Engineer: The target is a putative zinc ribbon domain-containing protein from Paenibacillus.

Target sequence: MEQEHVRQVQDEPKFCQSCGMPMPTEDLLGTNKEGQKIEDYCVYCYEDGAFKQPDITLQEMSDICTGYLVQEGMDEDVARKLLAEQLPHLKRWRGVASSPSTN

Starting minibinder: SRRRKRRLKRRARKLFRKMRRLAPKNKRLAKFMDFFLWLLERAESDEVLDAIEKALELMEEAAKKLPPKEAVEQVARILTAWLLYLAQLMQ

Computed backbone of the complex, before any changes:
């Protein structure tokens, strides 16, 4: 079954540029308006050319992702530090969360 | 250290061979396991190795404690969550 519906992601794993989730197989990739798999965003964040939660803030995304990491055994302080350092640099968030370069 | 890294690689490969036996057709899990080993090979700081060891402990506990199907699912969930963290620590 996996052979019929899932194609391997190319040479290196990609990470969702919205939530940071690794996407090692094509079934985790989101889709554009034509239904084609894309490599920028995962299926949980992006479908049919649009974000599934277009109005979510960076902080709300961080809170949601923290919850998932903690559920899987990561210390909350570690998870929050990880997401605070990484999410602002992802493509979706770069223009929103970045501090001015003078900071 | 090199000895610590070698020991962690041996533990991870042992666990991952068990997971491959339990779920031989799960290509997503196999790719996550390969990525974990790839990161472990590149790990150089004690902070990264501590995180790798913690993730490995959680997966080993799941494999010891849970029935095979649930163990595979829990190992996959741990790998998914922790690979984001490990990859970012190494950038």

Every structure and binding outcome here is a computed prediction, not a measurement.

Binder Gln88 touches target Leu82 and hydrogen-bonds to Gln86. What's Q88E likely to do to binding?

Analyst: Likely nothing, so the start remains the incumbent. Glu88 keeps target Leu82, loses Gln86 and sits near the like-charged Glu85, suggesting that hydrogen bond matters little.

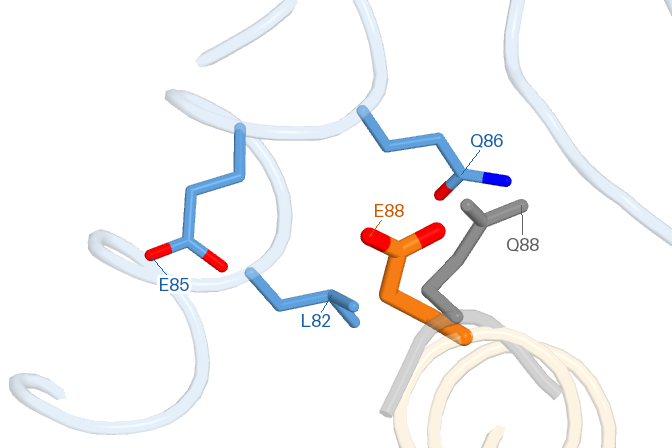
Q88E beside target Leu82, Glu85 and Gln86, with the old side chain gray, the new one orange and target residues blue. The close-ups each come from a single predicted structure, whose polar contacts are dashed; the text counts only contacts that most of the models share.

Engineer: Binder Ala12 has no steady target contact, while Phe32 lies against target Pro22, Pro24 and Leu28. Which way does affinity move with A12V plus F32R?

Analyst: Sharply downward, as predicted, with no reliable bound arrangement. A charge probably suits that nonpolar patch poorly, though the two edits aren't separated.

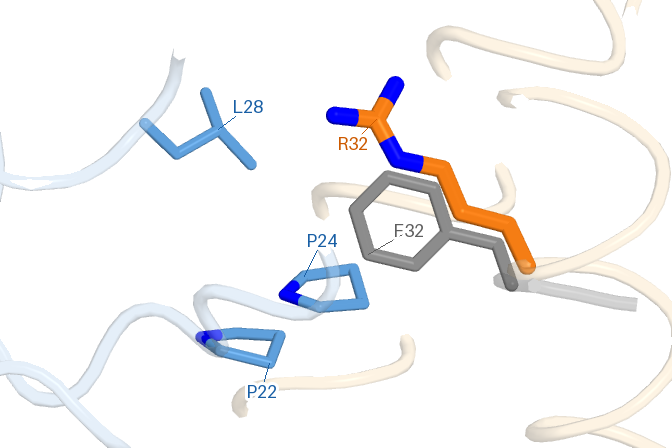
F32R with target Pro22, Pro24 and Leu28.

Engineer: F32H changes that same phenylalanine, and W82S replaces a binder tryptophan that touches target Gly73 and Met74 and hydrogen-bonds to the Glu72 backbone. Sort the pair: stronger binder, weaker binder, or no change.

Analyst: A much weaker binder is predicted, and it finds no convincing placement. Losing two large hydrophobic side chains could explain that, but neither edit can be blamed alone.

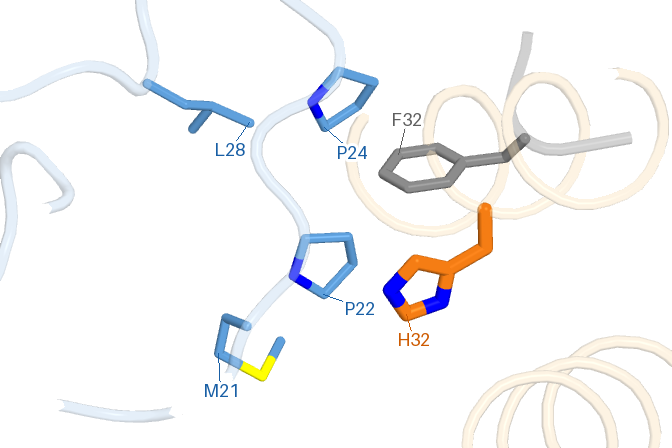
F32H with target Met21, Pro22, Pro24 and Leu28.

Engineer: Binder Ala87, on helix 4, touches target Phe15. Is A87R a downgrade from the incumbent?

Analyst: No, a large predicted upgrade, and the new incumbent. Arg87 keeps target Phe15 and forms a salt bridge with Glu12, probably helped by its reach and positive charge. Binder Phe35 also gains contact with target Glu12, and binder Leu84 with target Phe15.

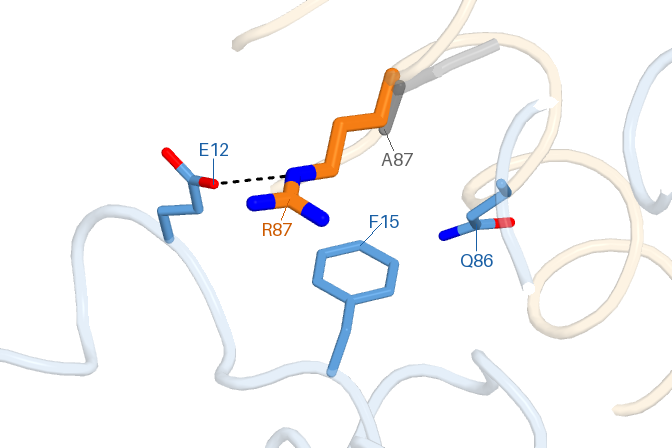
A87R with target Glu12, Phe15 and Gln86.

Engineer: Binder Arg28, on helix 2, touches target Thr25 and Leu28 and forms a salt bridge with Asp27. Before I order R28L, does it hurt binding?

Analyst: Yes, predicted binding suffers badly, and no dependable complex emerges. Leucine cannot pair with the aspartate, so that charge pair may help position the helix.

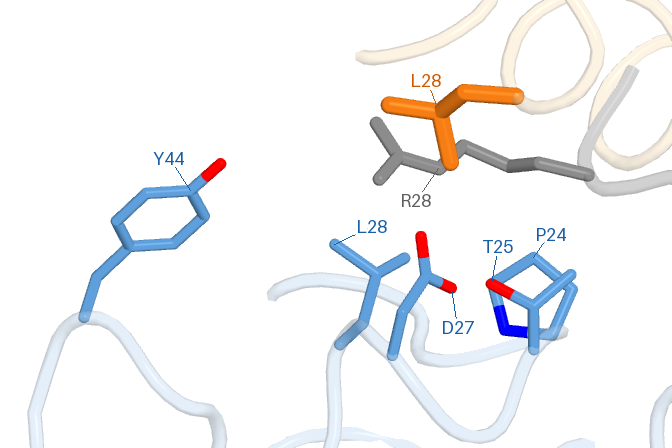
R28L with target Thr25, Asp27 and Leu28.

Engineer: Binder Arg77, on helix 4, lies against target Glu72, forming a salt bridge, and has a backbone hydrogen bond with target Tyr68. Does R77Q make the binder stickier?

Analyst: No, less sticky in the prediction. Gln77 keeps only the Tyr68 bond, so the cost probably lies in letting go of Glu72.

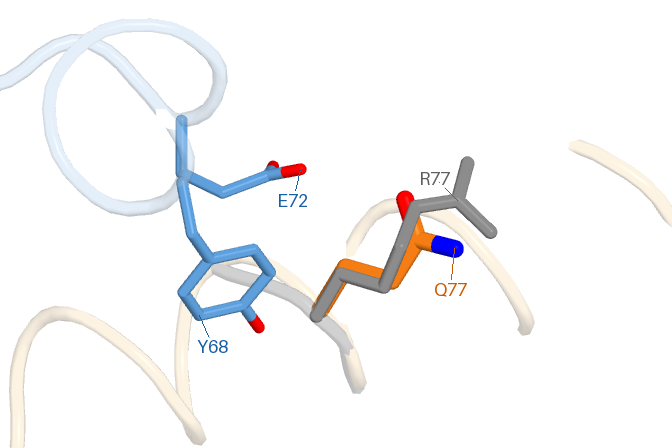
R77Q with target Tyr68 and Glu72.

Engineer: Binder Phe35 rests on target Glu12 and Pro13, and binder Lys54 grazes target Gly73. What are F35W and K54E likely to do together?

Analyst: Likely diminish binding greatly. Trp35 spreads across target Pro13, Lys14, Pro22, Met23 and Pro24, while Glu54 still grazes Gly73. These contacts don't explain the loss. Tryptophan's bulk or added negative charge near an acidic target could be responsible.

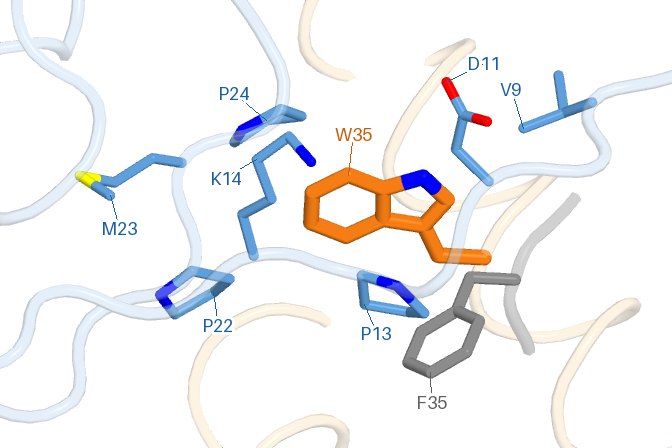
F35W with target Pro13, Lys14, Pro22, Met23 and Pro24.

Engineer: Binder Lys27, on helix 2, makes no lasting target contact. Which direction does affinity move with K27R?

Analyst: Downward, in the prediction. Arg27 makes no lasting contact either, so the contacts offer no explanation.

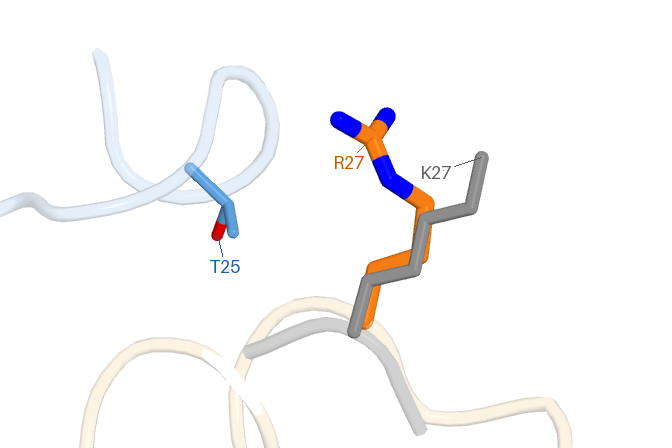
K27R with target Thr25.

Engineer: Back to binder Arg77, which holds target Glu72 and Tyr68. Is R77H stronger, weaker or unchanged?

Analyst: Weaker, as modelled. His77 keeps the Tyr68 bond and still touches Glu72, but lacks the salt bridge. Together with the glutamine variant, that points to the positive charge as what matters.

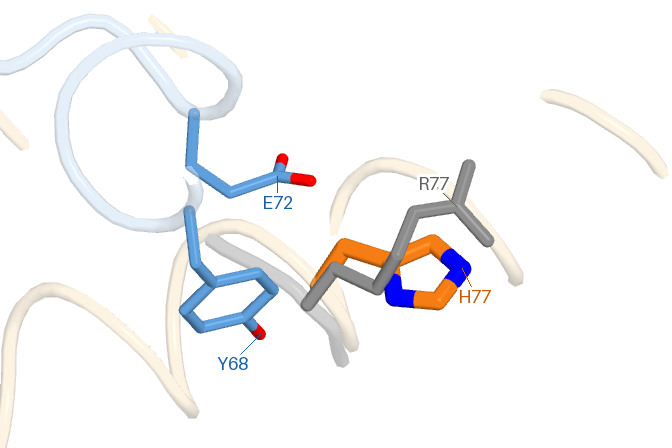
R77H with target Tyr68 and Glu72.

Engineer: Binder Leu39 has no steady target contact, and Leu84 touches target Phe15 and Leu82. Should L39F with L84M count as a downgrade?

Analyst: No, a predicted upgrade, and both join A87R in the incumbent. Phe39 meets target Pro13 and Phe15. Met84 settles against target Gly20 and Met21, with a backbone hydrogen bond to Gln86. Binder Phe32 also picks up target Leu28, and binder Trp38 target Val9. Fuller coverage of the target's loop probably helps, though neither edit earns the credit alone.

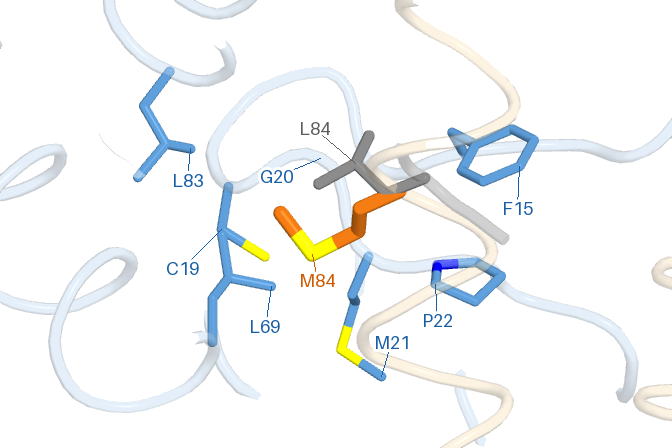
L84M with target Phe15, Gly20 and Met21.

Engineer: Binder Lys31, on helix 2, lies along target Pro24 and Thr25. Before K31Q goes on the order sheet, does it hurt?

Analyst: No, it's predicted to be essentially neutral, and the incumbent stays. Gln31 keeps both contacts, and binder Trp38 gains a hydrogen bond to the target's Val9 backbone. The lysine's charge seems dispensable.

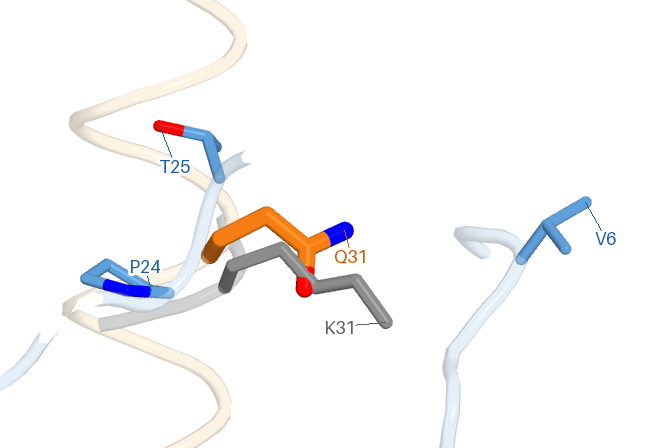
K31Q with target Val6, Pro24 and Thr25.

Engineer: Binder Phe35 now sits against target Pro13, Pro22, Met23 and Pro24. Does F35Y make the binder stickier?

Analyst: Yes, predicted stickier, and it joins the incumbent. Tyr35 keeps those contacts and hydrogen-bonds to the backbone of target Lys14 and Met23, although binder Trp38 loses target Val9. The hydroxyl probably satisfies the loop's polar backbone while the ring preserves the fit.

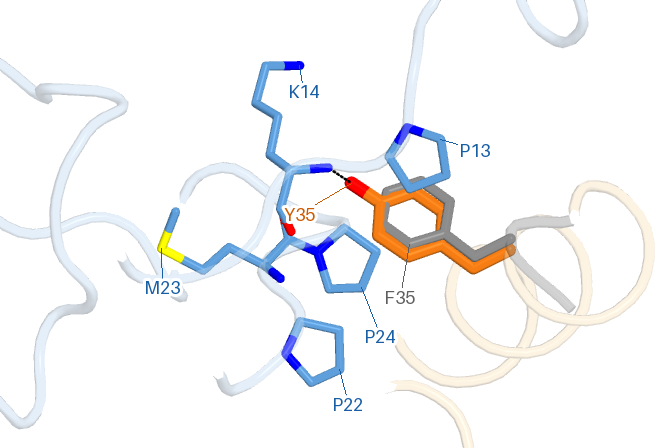
F35Y with target Pro13, Lys14, Pro22, Met23 and Pro24.

Engineer: Binder Leu58 brushes target Glu72 and Gly73, and binder Ala81 sits against Glu72. What's L58A plus A81L likely to do?

Analyst: Likely diminish binding greatly. Ala58 loses touch, Leu81 meets target Glu72 and Met74, and binder Trp82 loses its hydrogen bond to the Glu72 backbone. A cavity at 58 or crowding at 81 might displace the tryptophan.

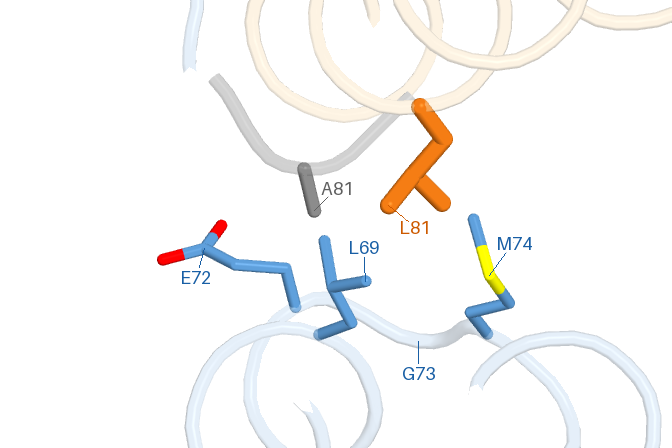
A81L with target Leu69, Glu72, Gly73 and Met74.

Engineer: Binder Asp34, on helix 2, has no consistent target partner. Where does affinity move with D34H?

Analyst: Nowhere; predicted affinity stays put, as does the incumbent. His34 only skims target Asp11, probably too lightly to matter.

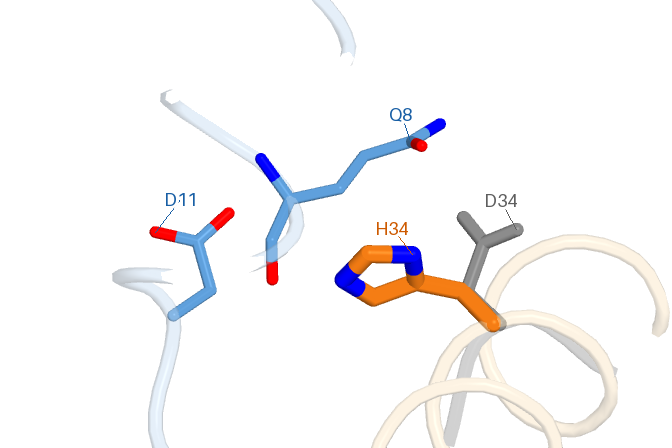
D34H with target Gln8 and Asp11.

Engineer: Binder Lys31 still touches target Pro24 and Thr25. Which bin does K31T fall into: stronger, weaker or no change?

Analyst: Weaker, by prediction. Thr31 keeps only Pro24, and binder Phe32 loses target Leu28. Since glutamine is tolerated, the likely problem is threonine's short, branched shape.

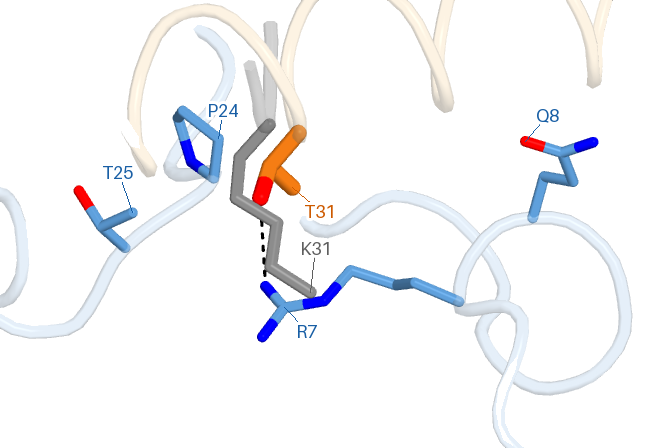
K31T with target Pro24 and Thr25.

Engineer: Binder Leu58, on helix 3, has only glancing contact with target Glu72 and Gly73. Is L58D a downgrade?

Analyst: Yes, a large predicted downgrade. Asp58 makes no steady target contact, and binder Trp82 again loses its bond to the Glu72 backbone. Both variants that remove this leucine lose that bond, suggesting it props up the tryptophan.

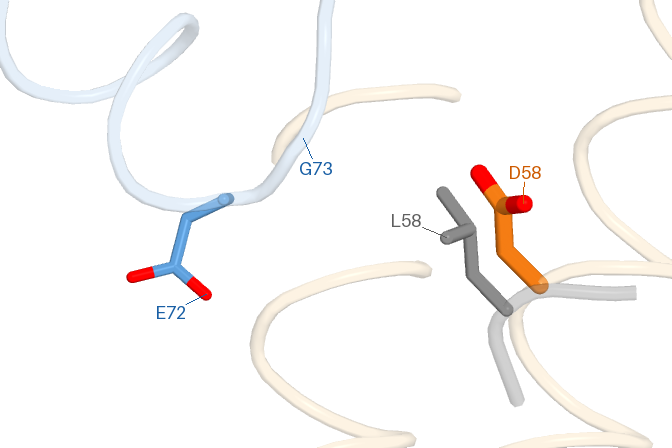
L58D with target Glu72 and Gly73.

Engineer: Binder Gln74, on helix 4, hydrogen-bonds to target Glu72. Before I order Q74F, does it hurt binding?

Analyst: Yes, modelled binding suffers. Phe74 hardly reaches Glu72, and although binder Ile78 gains contact there, that apparently cannot replace the hydrogen bond.

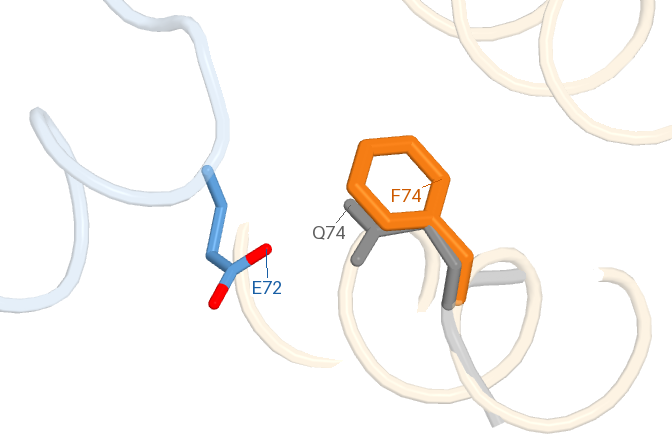
Q74F with target Glu72.

Engineer: Binder Arg2 has no steady target contact, while Trp38 rests on target Glu12 and Pro13. Do R2K and W38Y make the binder stickier?

Analyst: No, about equally sticky as computed, so neither is kept. Lys2 remains without a partner and Tyr38 keeps both contacts, so a smaller aromatic ring seems sufficient.

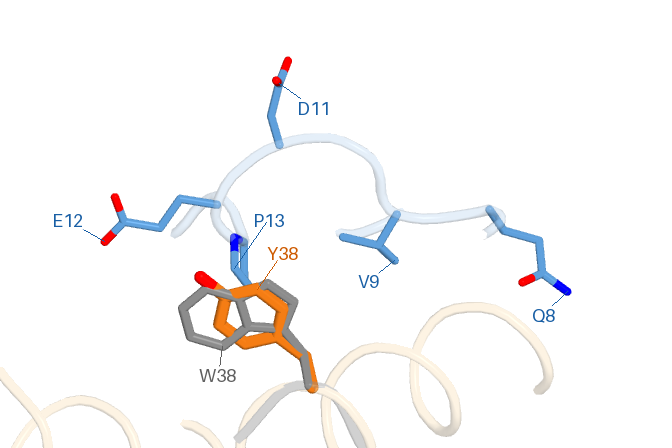
W38Y with target Glu12 and Pro13.

Engineer: Which variant ranks best overall?

Analyst: The one carrying F35Y, L39F, L84M and A87R. It is predicted to bind far better than the start, with a confidently modelled interface.

Final sequence: SRRRKRRLKRRARKLFRKMRRLAPKNKRLAKFMDYFLWFLERAESDEVLDAIEKALELMEEAAKKLPPKEAVEQVARILTAWLMYLRQLMQ

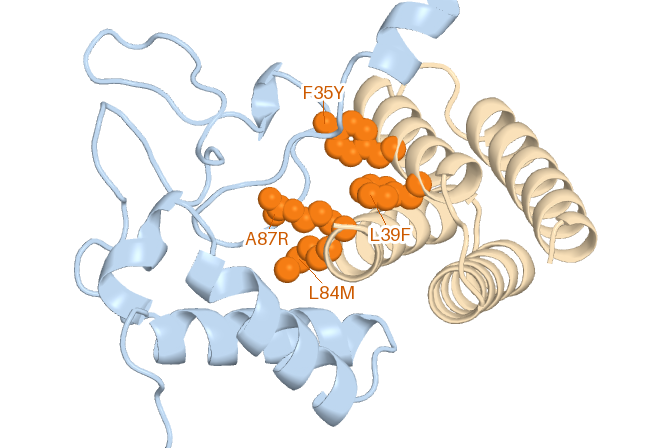
The final complex, with the target pale blue, the binder pale orange and side chains that differ from the start as orange spheres.

Engineer: What does this target want from a binder?

Analyst: The predictions favor aromatic rings on binder helix 2, at 32, 35, 38 and 39, covering target Pro13, Phe15, Pro22 and Pro24. Tyrosine does best at 35, where it also bonds to the loop's backbone. Beside them, they favor binder Arg28 opposite target Asp27, and a long side chain, lysine or glutamine, at 31.

On helix 4, they favor surrounding target Glu72 with binder Gln74, a positively charged Arg77 and Trp82, apparently supported by Leu58. Binder Tyr85 covers target Met74, Val78 and Leu82, though no variant tests it, and binder Met84 is favored in combination with Phe39. Arginine at 87 gives the largest predicted gain, but the final model shows only its contact with target Phe15, so the salt bridge's role is uncertain.

The predictions argue against removing the charges at 28 and 77, putting threonine at 31 or aspartate at 58, and trading the hydrogen bond at 74 for a nonpolar ring. Arginine at 27 is also disfavored, for unclear reasons. Replacing binder Phe32 or Trp82, enlarging Ala81, or introducing Trp35 or Glu54 looks risky too, though that evidence comes only from paired edits.